The target was a PadR family transcriptional regulator from Coprobacillaceae; the sequence shown may be one domain of it.

Target sequence: MANKNNLFKLEMLLLGVLRKQDCYGYEITKLIKKYSNNLIIIKDGTMYPILYKLLDDGFISSYDKVVSRKVRVYYHIESSGIEKFNSMVNDYENMVKGINNIIR

Starting nanobody, the first lead: QVQLQESGGGLVQPGGSLRLSCAASGSIISDSVVGWYRQAPGKQREPVAISASSDTLVYAEPVKGRFTISRDNAQNKVYLQMNSLKPEDTAVYYCWLKAPGEPDFSWGQGTQVTVSS

Predicted starting complex, target first:
């Protein structure tokens, strides 16, 4: 995986998945791996602390859902989270554009 | 099958302290993400604290500085030290564990914490 501190933030990817659909944690990691053609694999130890921070900042919310007799915590992106996501995407796209000016 | 058993809840006065304990079996906590959620009456579960590793701890804003999550890997237990308790901390507290490769959390049965005069 690319350097986590430099090119993009994992929050952008988590919010990007949640912008499309509500998910529980395992589902988020599966979708990120799938949509990135197996290039991005996020470990639980990295993802769950970030989800907690997004919850705490009010960018996402959670709710319980009973599935197959198990309680799953689903995450839902809030309007403030959509605004944050759009800002992160803009920053990322500007960085990519700048990098492309150098390497193309 | 992973099983989690919480203990240490009870009735306490505002400003008091409680220490919650969670004994795990069927999985090794050192390999897992563990944490605490709480659920007040009529509300959804909300995060309290997470231990992603011994060194990576995250707390919800309402509990920062008052609550401390810790692990005892040798005894396979997770703890939540709760200090300076407030009435809004009244809830059922659930221990949870996410083992590597498992799609779902394992949840404990919950332990009641009641903070009232």
């Amino acid at each position: 995986m690319a350097n986590k501190n430099n090119l993009f933030k994992l929050e952008m990817l988590l919010l990007g998945v949640l912008r499309k659909q509500d998910c529980y944690g395992y589902e988020i990691t599966k979708l990120i791996k799938k949509y990135s053609n197996n290039l991005i694999i996020i470990k639980d130890g990295t993802m769950y602390p970030i989800l907690y921070k997004l919850l705490d900042d009010g960018f996402i919310s959670s709710y319980d859902k009973v599935v197959s007799r198990k309680v799953r915590v689903y995450y839902h992106i809030e309007s403030s989270g959509i605004e944050k996501f759009n800002s992160m995407v803009n920053d990322y796209e500007n960085m990519v554009k700048g990098i492309n000016n150098i390497i193309r | 099958q992973v099983q989690l058993q919480e203990s240490g809840g009870g009735l306490v006065q505002p400003g008091g302290s409680l220490r919650l304990s969670c004994a795990a079996s069927g999985s090794i906590i050192s390999d897992s993400v563990v944490g605490w959620y709480r659920q007040a009456p009529g509300k959804q579960r909300e995060p309290v604290a997470i231990s992603a590793s011994s060194d990576t701890l995250v707390y919800a804003e309402p509990v920062k500085g008052r609550f401390t999550i810790s692990r005892d890997n040798a005894q396979n237990k997770v703890y939540l030290q709760m200090n300076s308790l407030k009435p809004e901390d009244t809830a059922v507290y659930y221990c949870w564990l996410k083992a590597p490769g498992e799609p779902d959390f394992s949840w404990g049965q919950g332990t009641q914490v009641t903070v009232s005069s």

Every structure and every binding outcome below was computed; none was measured at the bench. Residues are numbered sequentially along each chain.

The first variant carried T56Y + K98H. Together, the substitutions seem to diminish predicted affinity by a large margin. T56 sits in CDR2 and made only marginal contact with target P49. K98, in CDR3, lay against target D44 and Y48 and formed a salt bridge with D44. In the variant, neither new side chain could be placed with confidence. Histidine is mostly uncharged at neutral pH, so a weaker charge pairing with D44 may have contributed, but the pair cannot be separated here. The current lead stayed as it was.

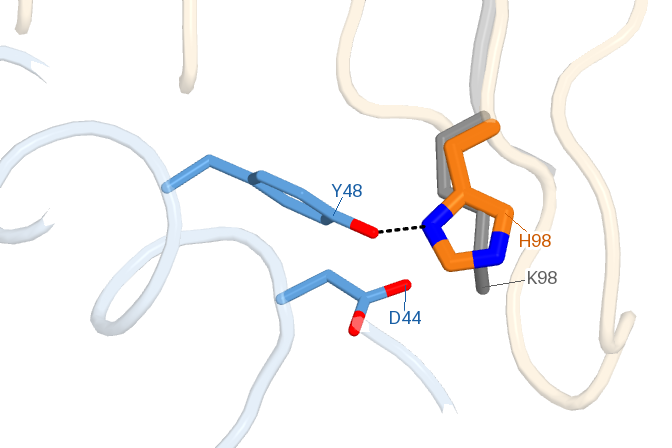
K98H on the binder, with the old side chain in gray, the new one in orange and target residues D44 and Y48 in blue. Here and below, any dashes link polar atoms that lie close in one sampled model; the discussion ignores those that don't recur across predictions.

The next variant carried V33N alone. When V33N is applied, contact with the target should weaken, according to the prediction. V33 is a CDR1 residue that packed against target D44, and N33 kept that contact. Around it, binder S54 gained a hydrogen bond to the backbone of target G45, and T56 moved against P49. In exchange, Q44 lost its hydrogen bond to the backbone of D64, P47 lost L55, and I50 lost P49. A polar amide in place of a nonpolar side chain probably suits this spot less well. The substitution was not kept.

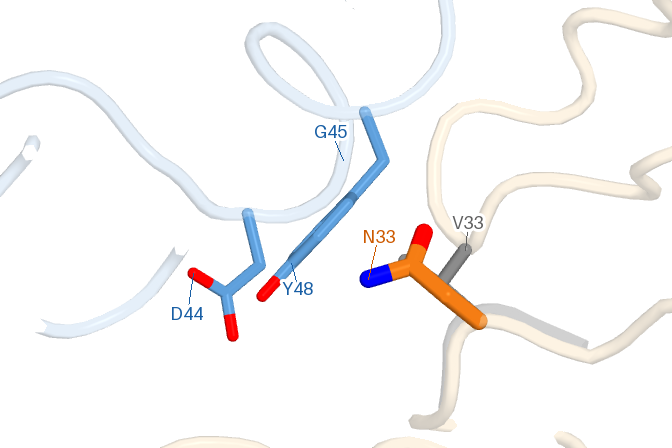
V33N on the binder, shown with target residues D44, G45 and Y48.

Evaluated P103F + D104S. This binder is predicted to bind more weakly than the running best. Both positions are in CDR3. P103 touched target Y26, and F103 still did. D104 had packed on target K70 and R72 and formed a salt bridge with R72; S104 kept only the contact with K70. Elsewhere, F105 reached V73, while Q44 and W107 lost hydrogen bonds to the backbones of D64 and V71, and R45 no longer packed on D64. Serine has no charge to offer R72, which may explain part of the drop, though the two substitutions were made together. The current lead was unchanged.

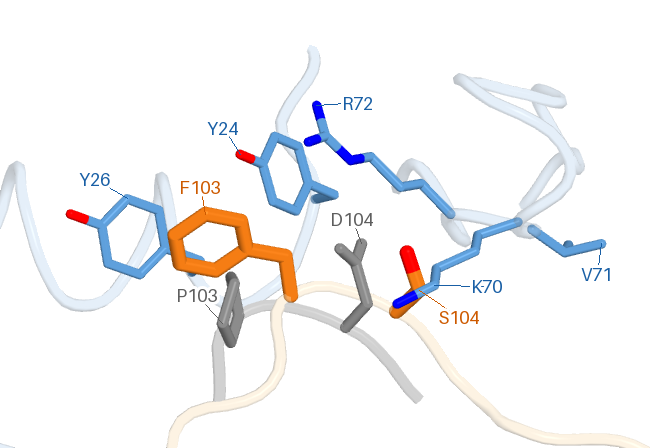
P103F and D104S on the binder, shown with target residues Y24, Y26, K70, V71 and R72.

Effect on predicted affinity, I50Y: strongly detrimental. I50, in CDR2, had rested against target Y48, P49 and Y52. Y50 kept only Y52. There were gains nearby: T56 packed on P49, and F105 packed on V73 and paired backbone to backbone with V71. But Q44 lost its hydrogen bond to the backbone of D64, R45 stopped packing on D64, and P47 lost L55. The larger aromatic side chain may simply fit poorly where isoleucine had sat. I50 remained in the lead.

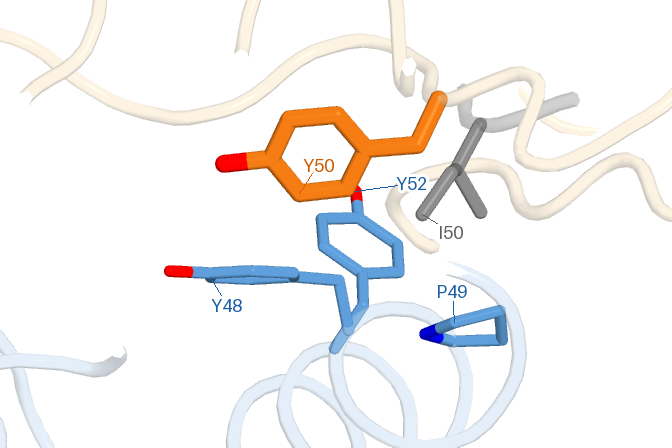
I50Y on the binder, shown with target residues Y48, P49 and Y52.

V33T + E102T came next, and the pair seems to diminish predicted affinity severely. V33 had packed on target D44 from CDR1, while E102, in CDR3, only grazed target Y26. Neither threonine could be positioned reliably in the model, so there are no new contacts to compare. Threonine is more polar than valine, which may count against it at position 33, but this variant does not show how much of the loss belongs to either change. Neither was carried forward.

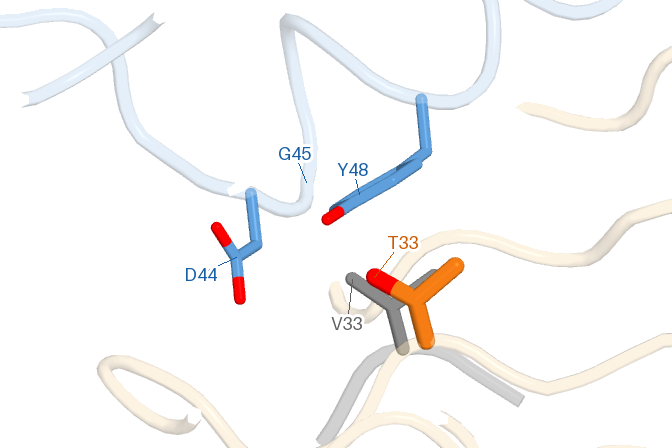
V33T on the binder, shown with target residues D44, G45 and Y48.

When A52L is applied, contact with the target should weaken greatly, by the model's estimate. A52 is a small CDR2 side chain that packed on target G45 and P49. The model gave L52 no dependable placement, so its contacts cannot be read. Leucine is considerably bulkier than alanine, and a likely reading is that this part of the interface has little room for the extra size. The lead kept its alanine.

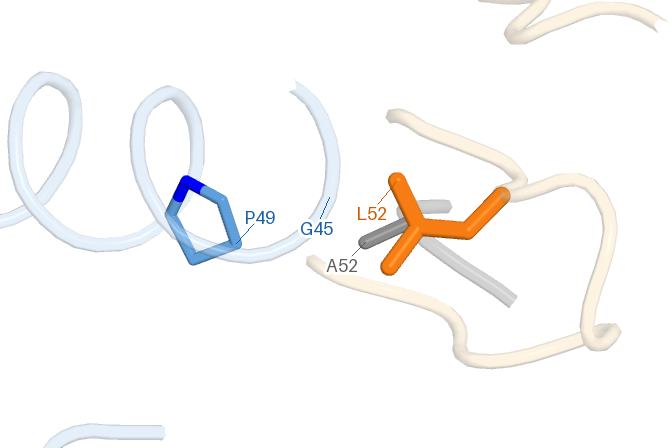
A52L on the binder, shown with target residues G45 and P49.

Evaluated I50P. This binder is expected to bind more weakly than the running best. The isoleucine had touched target Y48, P49 and Y52 from CDR2; proline touched only Y52. The effects reached the framework, where Q44 lost its hydrogen bond to the backbone of D64, R45 lost its salt bridge with D64, and W107 no longer packed on V73. Proline is smaller than isoleucine, which may be why it covered less of the target here. The substitution was dropped.

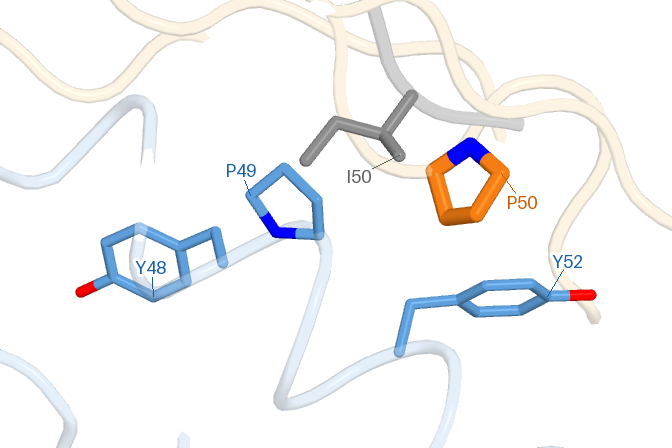
I50P on the binder, shown with target residues Y48, P49 and Y52.

Effect on affinity, L57T: essentially none predicted. L57 is in CDR2 but made no lasting contact with the target, and T57 made none either. The one recorded shift was binder T56 settling against target P49. Exchanging a nonpolar side chain for a polar one probably matters little where the side chain does not meet the target. With no gain to justify it, L57T was not adopted.

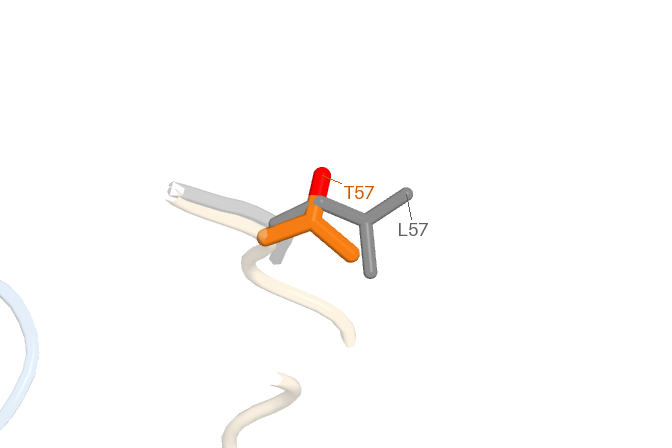
L57T on the binder, with no target residue close enough to be drawn.

The next variant carried V34M + P103E, and the pair seems to enhance predicted affinity. V34, in CDR1, had no steady contact with the target, and M34 had none. The visible change was in CDR3. P103 had only packed on target Y26, whereas E103 packed on both Y24 and Y26, hydrogen-bonded to Y24 and formed a salt bridge with R72. An acidic side chain is a natural partner for a positively charged arginine, so E103 is the likelier source of the gain, although M34 was never tested apart from it. Both substitutions were carried forward in the new lead.

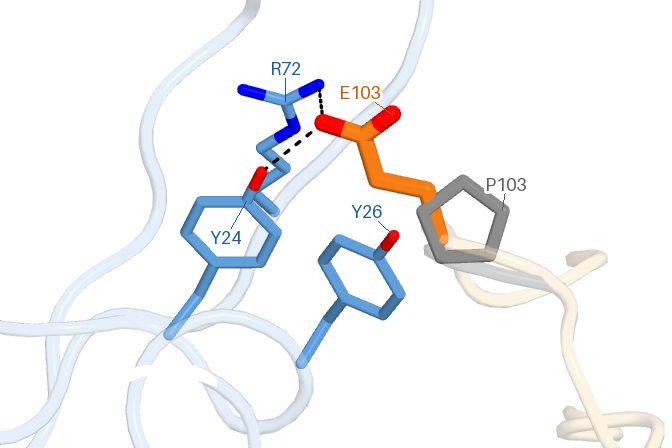
P103E on the binder, shown with target residues Y24, Y26 and R72.

When K98H is applied to this lead, contact with the target should weaken, again as a prediction. K98 had packed on target D44 and Y48, with a salt bridge to D44. H98 formed hydrogen bonds to both residues and still packed on Y48, but the salt bridge was gone, and binder W96 lost its hydrogen bond to Y52. The new hydrogen bonds apparently did not make up for losing lysine's full positive charge opposite an aspartate. Here the histidine was tested by itself, so the predicted loss belongs to this one substitution. K98 stayed.

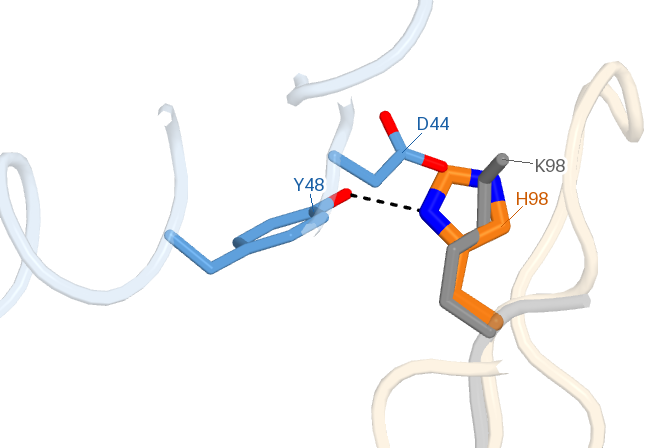
K98H on the binder, shown with target residues D44 and Y48.

Evaluated I50M + D104A. This binder is predicted to bind far more weakly than the running best. M50 touched target Y48, P49 and Y52, one residue more than I50 had in this lead. D104 had packed on K70 and R72 and formed salt bridges with both; A104 only packed on K70. F105 gained a backbone pairing with V71 and packed on V73, while Y37 lost Y52 and V73, and R45 lost its packing on D64. Removing a negative charge that faced two positive ones is a plausible cause, but the methionine's share is unknown. Neither substitution was kept.

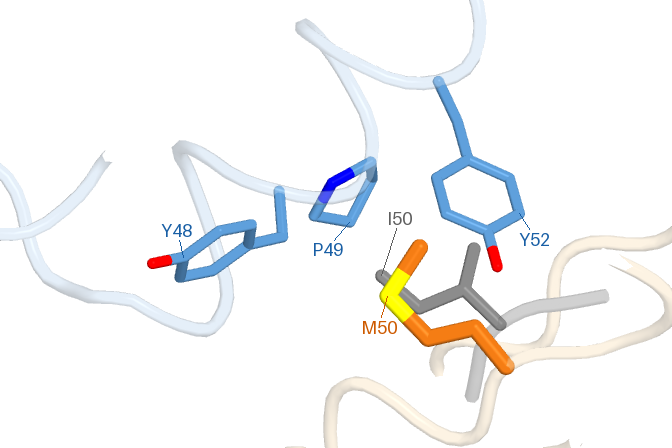
I50M on the binder, shown with target residues Y48, P49 and Y52.

Effect on predicted affinity, S54D + E103P: detrimental. S54, in CDR2, had no steady contact with the target, and D54 found none. E103P restored the proline of the starting design. With it went the hydrogen bond to target Y24, the packing on Y24 and the salt bridge with R72, leaving only contact with Y26. Uncharged proline cannot pair with R72, which probably accounts for some of the loss, though S54D was present too. The lead kept S54 and E103.

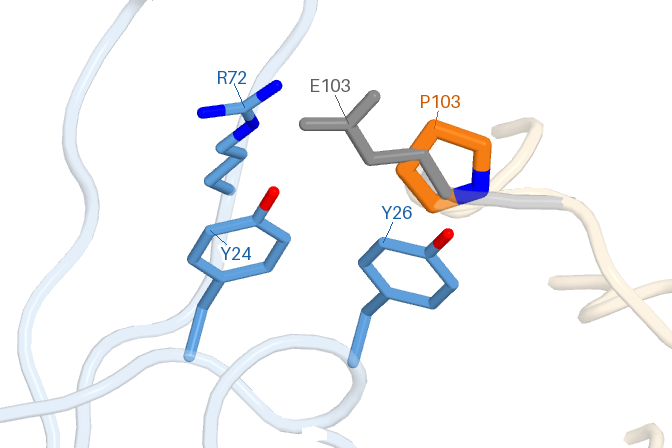
E103P on the binder, shown with target residues Y24, Y26 and R72.

I50Q was then tested alone, and it seems to leave predicted affinity about where it was. I50 had packed on target Y48 and Y52; Q50 packed on Y48 only. Y37 also lost its contact with Y52, R45 lost V71, and W96 lost its hydrogen bond to Y52. These losses would suggest a weaker binder, so the contacts do not explain the nearly level result. It does suggest that position 50 can accept a polar side chain. The current lead, with I50, was retained.

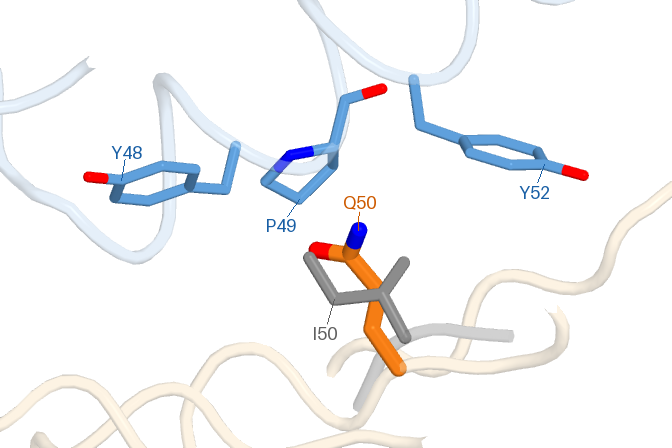
I50Q on the binder, shown with target residues Y48, P49 and Y52.

When A52H + K98R is applied, contact with the target should weaken greatly, as modelled. A52 had packed on target G45 and P49, and K98 had packed on D44 and Y48 while pairing with D44's charge. Neither replacement settled into a trustworthy position. Arginine keeps the positive charge, so charge alone does not account for the drop; histidine's greater size at position 52 is one possible cause. The two effects cannot be divided, and neither substitution was kept.

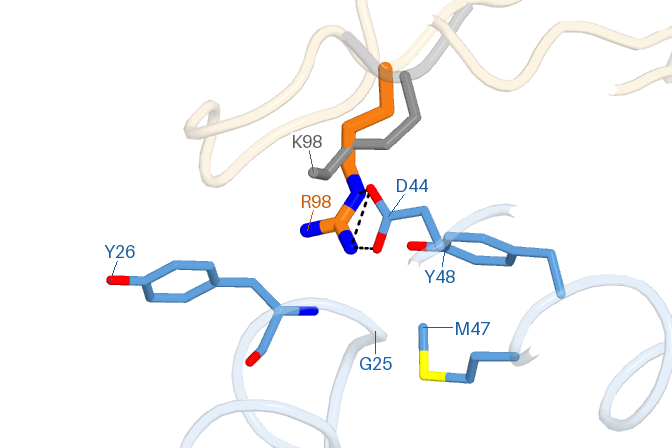
K98R on the binder, shown with target residues G25, Y26, D44, M47 and Y48.

Evaluated P100F + F105Y. This binder is predicted to bind much more weakly than the running best. Both residues are in CDR3. P100 had brushed target D44, and F100 had no steady contact. F105 had packed on Y48; Y105 kept that, added V73 and hydrogen-bonded to Y75. E103, meanwhile, lost its packing on Y24. Judged by contacts alone, position 105 improved, so the interface does not explain such a large loss. Both substitutions were rejected.

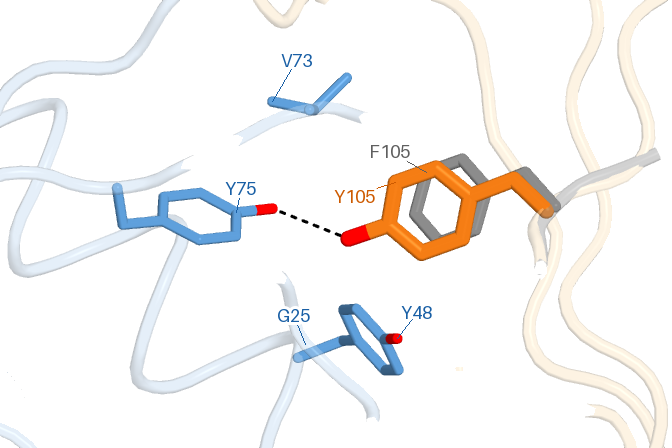
F105Y on the binder, shown with target residues G25, Y48, V73 and Y75.

Effect on predicted affinity, F105D: beneficial. F105 had packed on target Y48 from CDR3, while D105 scarcely reached it. Binder W96 shifted as well, giving up its hydrogen bond and packing with Y52 and packing on Y48 instead. The contacts give no clear reason for the gain, since the new side chain does little at the interface itself. As the only substitution, though, F105D can be credited with the predicted improvement. It was carried forward, joining M34 and E103 in the new lead.

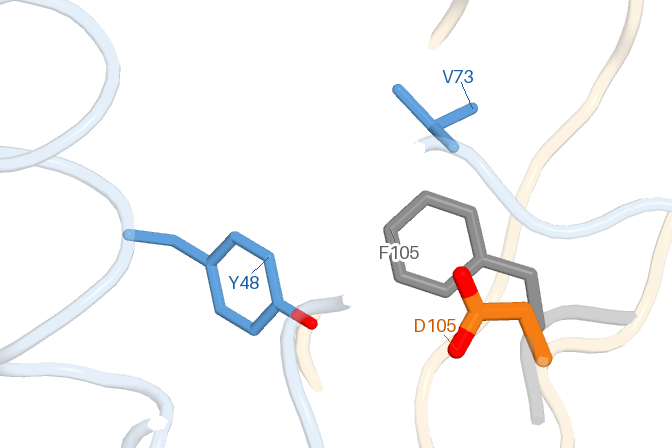
F105D on the binder, shown with target residues Y48 and V73.

I50Q + D104S followed, and the pair seems to diminish predicted affinity severely. Q50 packed on target Y48, P49 and Y52, where I50 had touched only Y48 and Y52, and V33 also came against Y48. D104 had packed on K70 and held salt bridges with K70 and R72; S104 kept only the packing. I50Q alone had been nearly neutral in the previous lead, so the lost negative charge at 104 is the more likely cause, though the background had since changed. The lead kept both original residues.

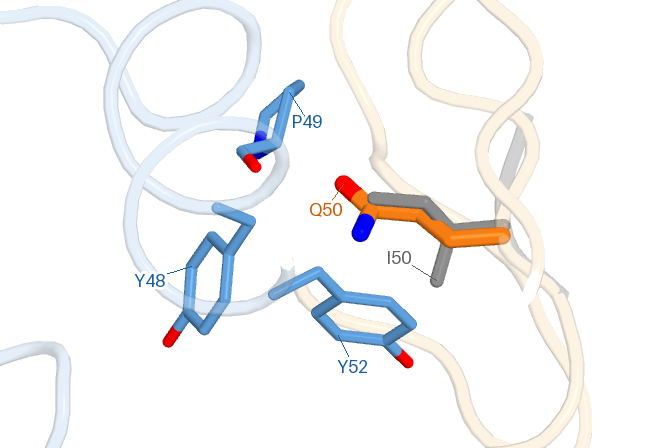
I50Q on the binder, shown with target residues Y48, P49 and Y52.

When I50W + K98W is applied, contact with the target should weaken greatly, the model predicts. I50 had packed on target Y48 and Y52, and K98 on D44 and Y48 with a salt bridge to D44. The model could not settle on a position for either tryptophan. Tryptophan is large and uncharged, so it cannot replace lysine's pairing with D44, but how much each position contributed remains open. Neither substitution entered the lead.

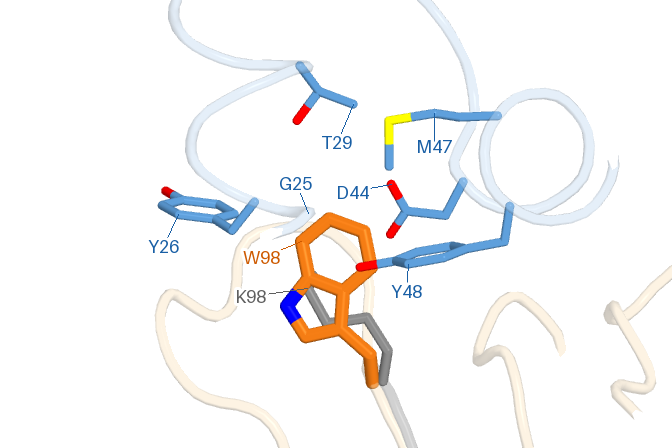
K98W on the binder, shown with target residues G25, Y26, D44, M47, Y48 and T29.

Evaluated G101K + E102M. This binder is predicted to bind about as strongly as the running best. Both CDR3 residues had only skimmed target Y26, and K101 and M102 did the same. Side chains with so little contact probably have little influence, even when their charge changes. The pair was not adopted, and the lead stood.

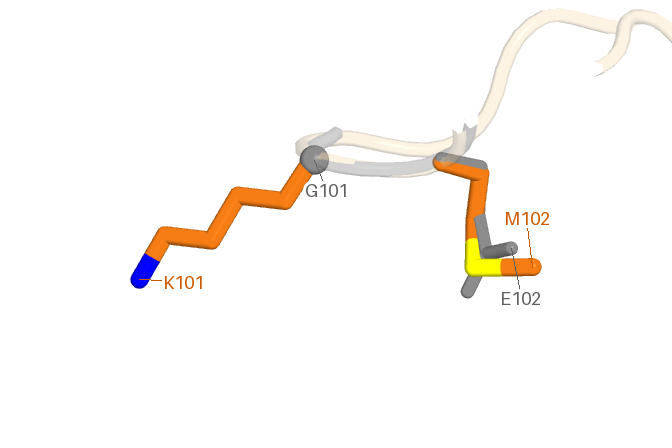
G101K and E102M on the binder, with no target residue close enough to be drawn.

The best design overall was therefore the starting nanobody with V34M, P103E and F105D, predicted to bind far more strongly than the starting design. Its modelled interface carries moderate confidence.

Final sequence: QVQLQESGGGLVQPGGSLRLSCAASGSIISDSVMGWYRQAPGKQREPVAISASSDTLVYAEPVKGRFTISRDNAQNKVYLQMNSLKPEDTAVYYCWLKAPGEEDDSWGQGTQVTVSS

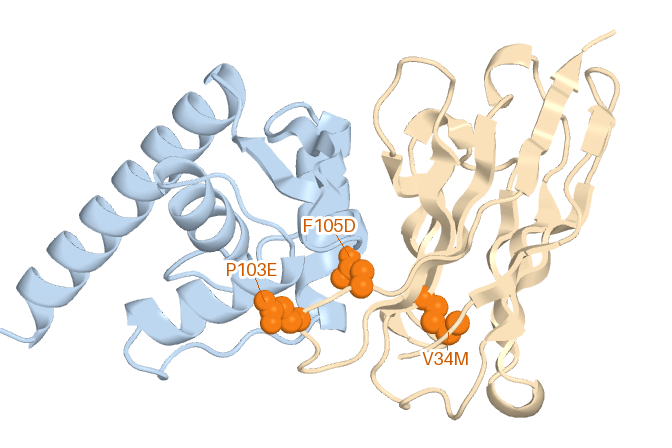
The whole final complex, with the target in pale blue, the binder in pale orange and the side chains that differ from the start as orange spheres.

For this target, the predictions favor a binder that matches charge with charge. Target K70 and R72 appear to want acidic partners. D104 pairs with both, and every variant that removed its charge was predicted to be worse, though always alongside another substitution. E103 adds a salt bridge with R72 and a hydrogen bond to Y24; its gain arrived with V34M, and its removal coincided with S54D, so its credit is probable rather than proven. On the other side, target D44 favors lysine at position 98. Histidine was predicted to be weaker there on its own, and arginine and tryptophan did badly in combination with other changes.

In CDR2, position 52 favors a small side chain against G45 and P49: leucine alone was strongly unfavorable, and histidine fared no better in a pair. Position 50 faces Y48 and Y52 and is best left as isoleucine, with glutamine a near-equal alternative; tyrosine and proline are better avoided. In CDR1, nonpolar V33 against D44 was preferred to asparagine, and probably to threonine.

Position 105 favors aspartate over phenylalanine, for reasons the contacts leave unclear. Positions 57, 101 and 102 barely engage the target, so changes there promise little. The framework residues Y37, Q44, R45, P47 and W107 also contribute contacts, including R45's salt bridge with D64, but none was substituted, so keeping them is a sensible precaution rather than a tested rule.